# Side-chain changes in a minibinder against a Spartinivicinus hydrolase

The target was a HAD family hydrolase from Spartinivicinus.

Target sequence: MSDKLLILDLDETLIHAELVPLELPHAFVACPYFIYTRPYLDEFLAFCQQHFKLAVWTTGNQLYADTIVAHLLGSADQLEFVWARDRCISHYHSELDCNYYIKDLKKVKRHGYDLEDVLVIDDSPEKLERQYSNLIPVAPYYGEPADKELKLLMSYLASIEEADNIRSIDKRSWHQQVA

Starting minibinder: NFTKDQVREIAENLVELFKERMSKTSDPKKREKIRELIAQGFQNLNNELEPGSEQAQIAKSYFDKYIKR

Folding the sequences together gives this model.
């Protein structure tokens, strides 16, 4: 097990949530959503727990995050933290009357982690605009049964697990390095 | 069983989703579909609540204020 921290997004990264069921069996319900789990998810989570300190950070609210984590992992006991929207930096766009959220890793640093050893998995690179060098961007998951992203990601994570400074690694084109 | 605070969190999340989706389009057909989708979300929530409960009233208040035309 390395001493690196792996921070996982939820929506479009590990799961996909729909208000109306797809023509596929859903894995579970997190009210008001029908939840579809990405292929290889159980294998991926077992790999992550064996190799990294593991955490979750979502732009969803805390109730949603806790519900999903309980379904995927049984409990948050093995996670360093489960962070949600309240830990994000929020920006209100007055013209559009909406908020958008940034995952600023300074909050992770203040929580006691060295950012040279922090990896973030997210399908939305703009959420990590303050620290792109920590991001491993994944293709968004929308319920496709043939999705193989997490299987490829396990191979990539294994290849960089022992790096001294993950921020010095260009992770934008990682799919080309494992194919 | 959801507490009143949990219902507020779910409803607020649905409102945030509504605003986010509406901000990405001006097409009236797409905006109508977004409104229908979020209304389905509130219906899913309401199906988990006791009719006439304070929880049901909270969900209805959020829908009426932010979603209903």

All structures and outcomes described here were computed, and none was measured in an experiment.

## Side chains near the target's C31 and C98

The first variant, E48Q, was predicted to bind about as well as the starting design. E48, in the binder's second helix, had rested against the target's C31, which the glutamine only grazed. Neither the negative charge nor the close contact seemed essential, and E48 stayed.

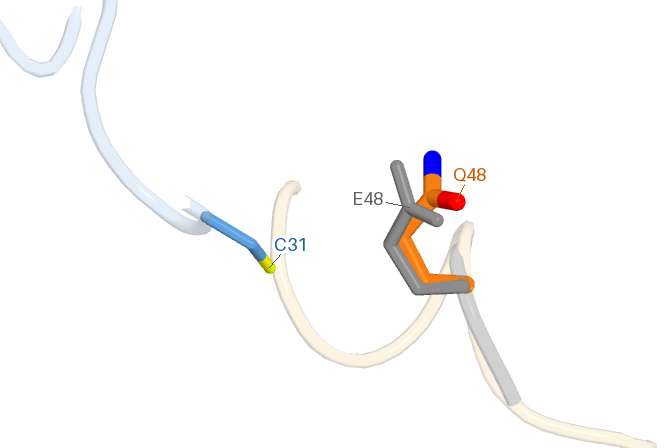
E48Q beside the target's C31, with the old side chain in gray, the new one in orange and target residues in blue. Only one of the repeated predictions is pictured each time, with dashes for its possible hydrogen bonds; the text follows the consensus of the predictions, so the two can differ.

K19Y, in the first helix, was predicted to be harmless but no improvement. The lysine had lain against the target's C98, whereas the tyrosine found no lasting partner. Elsewhere, binder N13 gained a hydrogen bond to target N61 and binder E16 a salt bridge to target R85, while binder E9 lost its backbone hydrogen bond with N61. These changes may have offset one another. The lysine was retained.

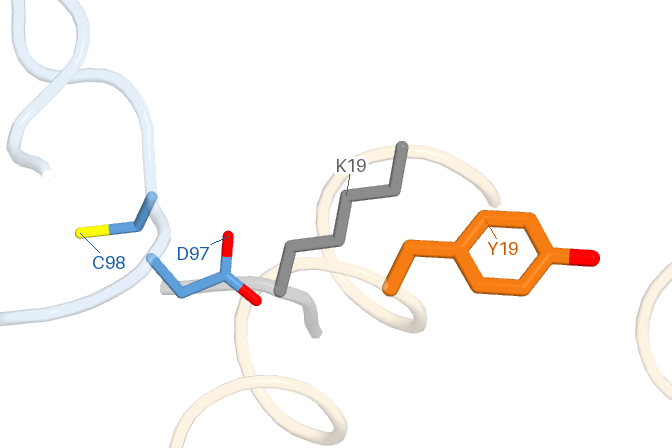
K19Y with the target's D97 and C98.

With S23T, predicted binding again held level. Threonine adds a methyl group to serine, but both sat against the target's L96 and C98 from the first helix. The extra carbon reached no new partner, and the starting design remained in place.

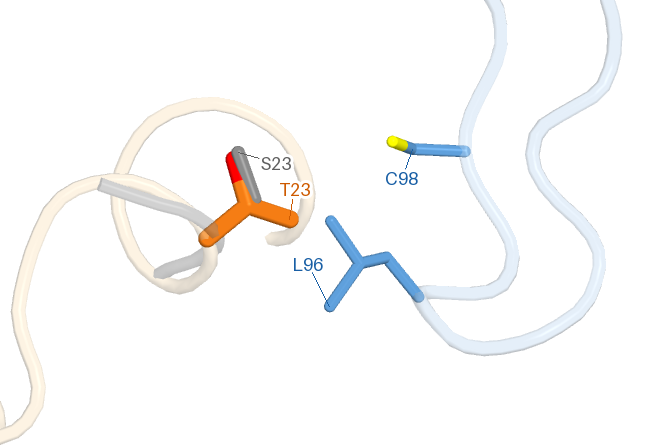
S23T with the target's L96 and C98.

## The first helix near the target's N61 and L63

N13Q was predicted to strengthen binding. The asparagine had only brushed the target's Y33, N61, Y64 and R85. Glutamine carries the same amide one carbon farther out, and it formed a hydrogen bond to N61. Binder E16 also gained a salt bridge to R85, while binder E9 stopped leaning on target L63. The longer reach plausibly helped, though similar contacts had appeared with K19Y without benefit. This variant became the best design so far.

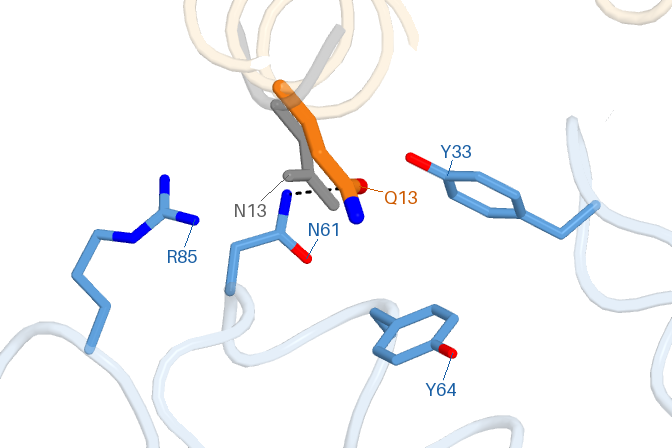
N13Q among the target's Y33, N61, Y64 and R85.

Adding I10R to that design was expected to hurt binding badly. The isoleucine had nestled against the target's P32 and L63, both nonpolar. With arginine, the binder shifted position and the new side chain barely reached target L19. The E16 salt bridge disappeared, as did the contact between binder L45 and target C31. A long, charged residue probably could not replace the compact hydrophobic one, so I10 stayed.

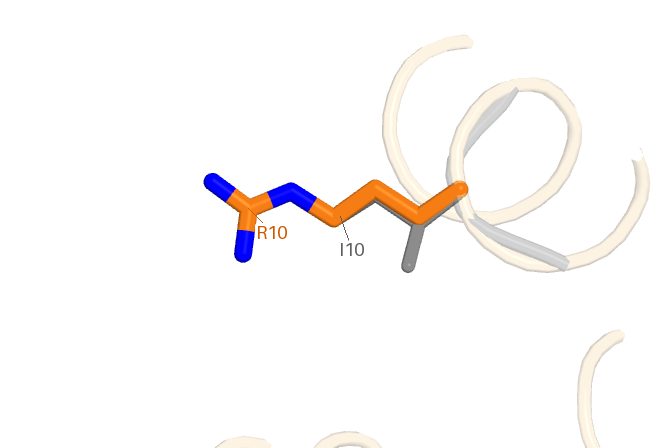
I10R, with the earlier binder laid onto the variant's pose and no target residue near enough to draw.

## Around the target's L19 and P32

L14I came out even with the best design so far in the prediction. Leucine at this first-helix position had touched the target's L19 and P32. Isoleucine, equal in size but branched closer to the backbone, kept only P32. New contacts from binder E9 to target L63 and from binder I10 to target C31 may have compensated. The mutation was not kept.

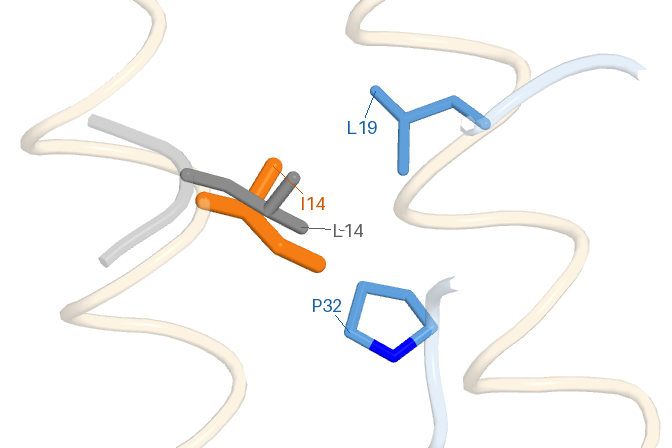
L14I with the target's L19 and P32.

In the second helix, L37V was expected neither to help nor to hurt. The smaller valine preserved leucine's contact with target L19 and added target V20, while binder E9 lost its backbone hydrogen bond with target N61. Either nonpolar side chain seemed adequate, and leucine remained.

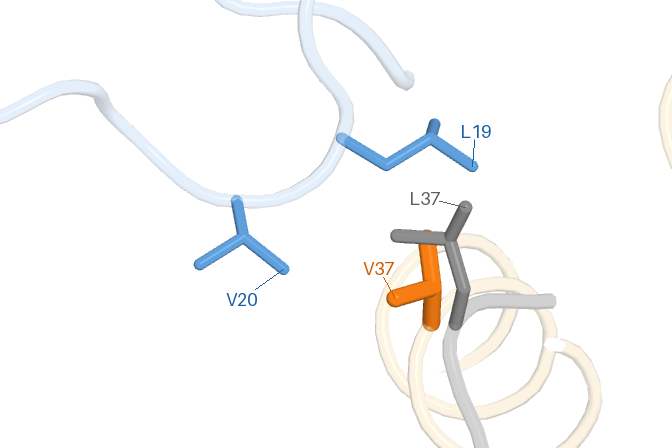
L37V with the target's L19 and V20.

The L14Y variant fell far behind in the prediction and was discarded. It had no reliable modelled placement on the target, so the tyrosine's contacts could not be read. Leucine had fitted against the target's L19 and P32, and a rigid ring tipped with a hydroxyl may have been too large for that space.

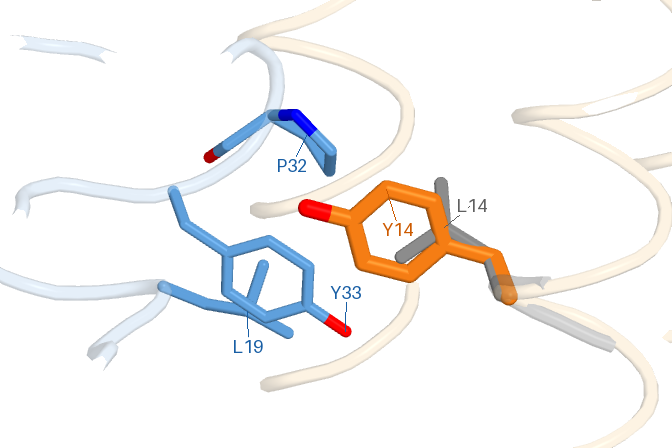
L14Y, laid onto the earlier design's pose, with the target's L19, P32 and Y33.

## Along both helices

E20Q left predicted binding essentially unchanged. This first-helix glutamate had hardly touched the target's C98. Glutamine, which can donate a hydrogen bond, made one to the backbone of target N99. However, binder E16 lost both its salt bridge to target R85 and its hydrogen bond to target Y101. The result looked like a trade of polar contacts, and E20 was retained.

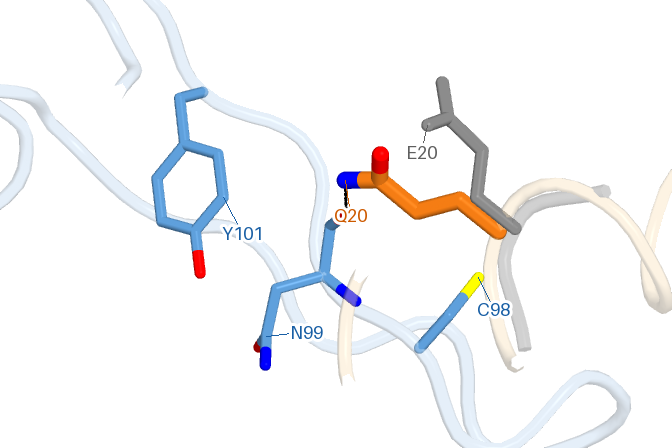
E20Q with the target's C98, N99 and Y101.

L14R was predicted to bind far worse than the best design so far. No dependable arrangement of the complex emerged. Arginine would bring extra length and a positive charge to the spot where leucine met the target's nonpolar L19 and P32, and burying a charge without a partner is costly. That was a likely explanation, and the mutation was dropped.

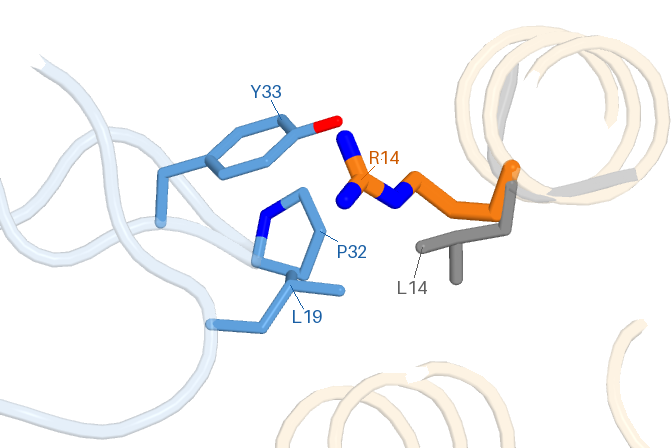
L14R, laid onto the earlier design's pose, with the target's L19, P32 and Y33.

For Q40V, in the second helix, the prediction showed no real difference. Glutamine and valine both lay against the target's V20. The contact apparently did not need an amide, yet making it wholly nonpolar brought no advantage. Q40 stayed.

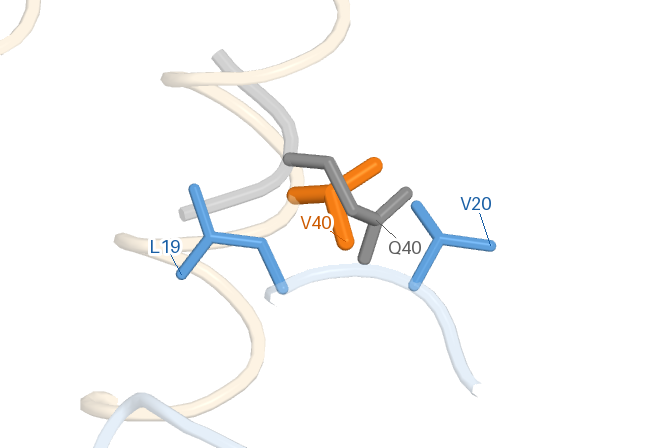
Q40V with the target's L19 and V20.

L14M was predicted to be harmless, with no gain that would carry it forward. Like isoleucine, methionine held on to target P32 and gave up target L19, while binder Q13 added a hydrogen bond to the backbone of target N61. Together, the variants at position 14 suggested room for a medium-sized aliphatic or flexible nonpolar side chain, but not for tyrosine's bulk or arginine's charge.

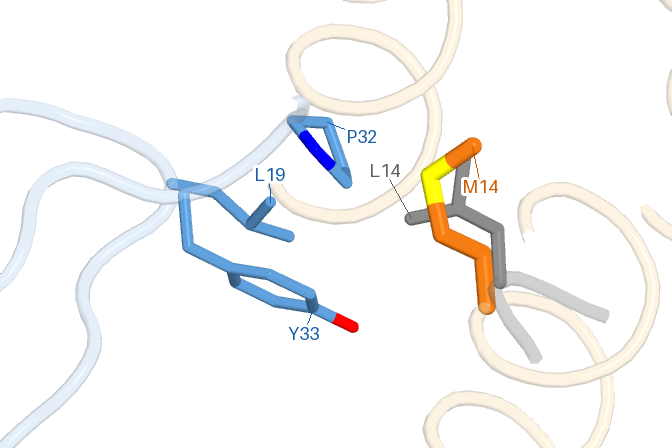
L14M with the target's L19, P32 and Y33.

## The second helix against the target's loops

N44Y was predicted to weaken binding sharply. The asparagine had hydrogen-bonded to the backbone of the target's L19 and P32, linking the binder to two loop segments. Tyrosine touched target P32 and F34 but made neither bond. Binder Q40 also parted from target V20, and binder L45 from target C31. The ring seemed a poor substitute for a small, well-placed amide, and N44 was kept.

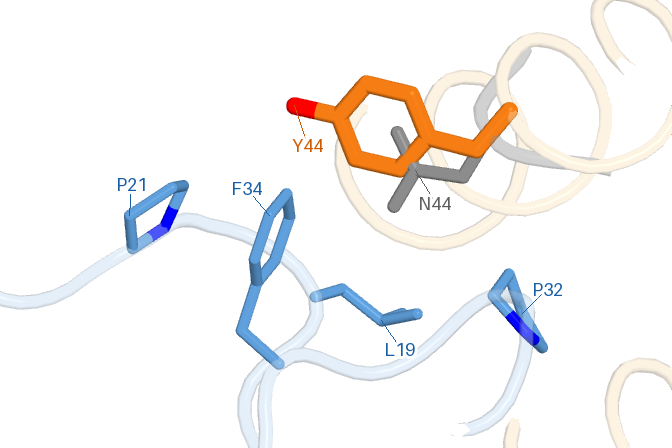
N44Y with the target's L19, P21, P32 and F34.

G41F came out far behind in the prediction. The glycine had made only glancing contact with the target's L19 and P32, and with phenylalanine the binder could not be placed with confidence. Glycine's sparse contacts need not have meant spare room: its lack of a side chain may have let the helix approach closely. The mutation was rejected.

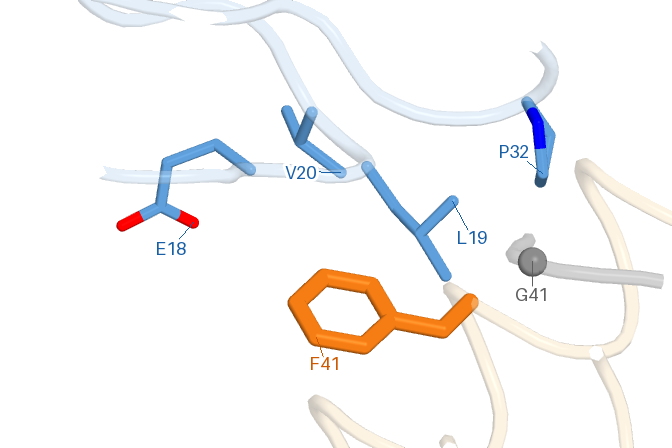
G41F, with the target's E18, L19, V20 and P32.

L37E was expected to make little difference to binding. Glutamate only skimmed the target's L19 and V20, where leucine had pressed on L19, and binder E9 lost its backbone hydrogen bond with target N61. Since both valine and a charged residue were tolerated, position 37 probably contributed little. It remained leucine.

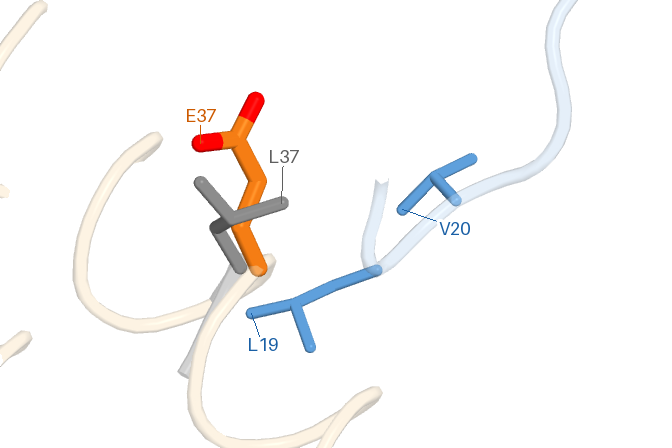
L37E with the target's L19 and V20.

## The middle of the first helix

E16L was predicted to bind about as well as the best design so far. The glutamate had formed a salt bridge with target R85 and a hydrogen bond with target Y101, whereas leucine scarcely met R85. Binder Q13 also exchanged its hydrogen bond to target N61 for simple contact, and binder E9 rearranged around target N61 and L63. The contacts did not clearly explain why these losses cost so little. E16 stayed.

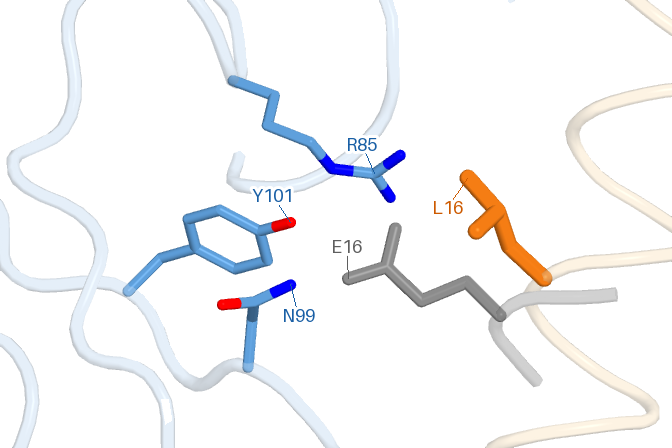
E16L with the target's R85, N99 and Y101.

L17D came out ahead in the prediction and was kept. In the best design so far, the leucine had been only loosely in touch with the target's L19 and Y33. Aspartate made a hydrogen bond to Y33, whose hydroxyl is a natural partner for a carboxylate. Binder Q13 added packing and a backbone hydrogen bond with target N61, and binder E9 regained target L63, although the E16 salt bridge was lost. A specific polar bond seemed to serve better here than an underused hydrophobic side chain.

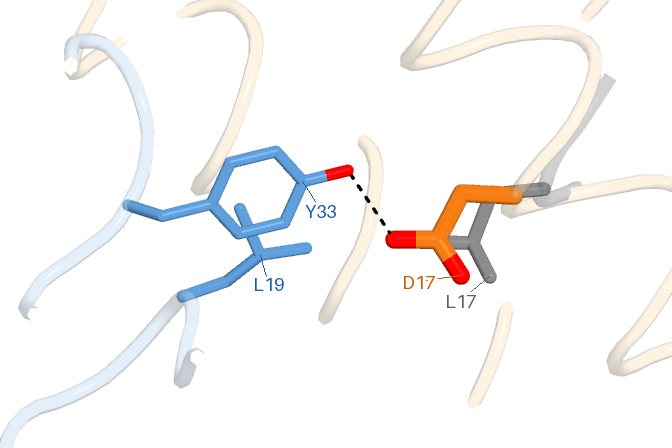
L17D with the target's L19 and Y33.

## The interface as a whole

The best design overall was N13Q/L17D. It was predicted to bind far better than the starting design, with a confidently modelled interface.

Final minibinder: NFTKDQVREIAEQLVEDFKERMSKTSDPKKREKIRELIAQGFQNLNNELEPGSEQAQIAKSYFDKYIKR

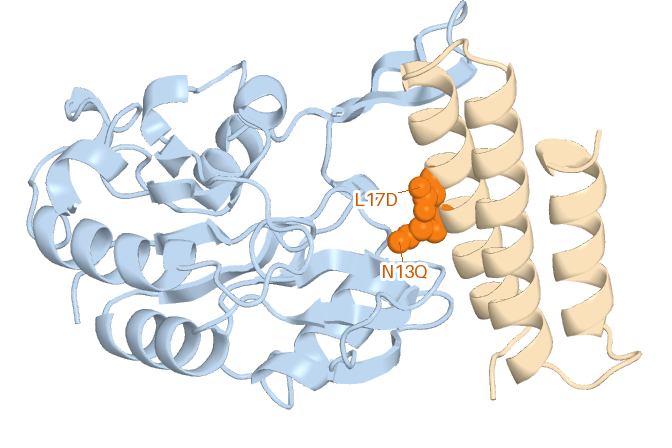
The final complex, with the target in pale blue, the binder in pale orange and the side chains that differ from the start as orange spheres.

The predictions favored a close nonpolar fit around the target's L19, P32 and L63. That meant isoleucine at binder position 10 and leucine, isoleucine or methionine at 14. In the second helix, they favored glycine at 41 and an asparagine at 44 that could bond to the target's backbone. Arginine at 10 or 14, tyrosine at 14 or 44, and phenylalanine at 41 were the changes to avoid, each predicted to be very harmful.

Binder positions 16, 19, 20, 23, 37, 40 and 48 accepted the substitutions tried without predicted gain or loss, and the salt bridge to target R85 appeared dispensable. The predicted gains came where a loosely engaged side chain gave way to one that could reach a polar partner: glutamine at binder position 13 for the target's N61, and aspartate at 17 for the target's Y33.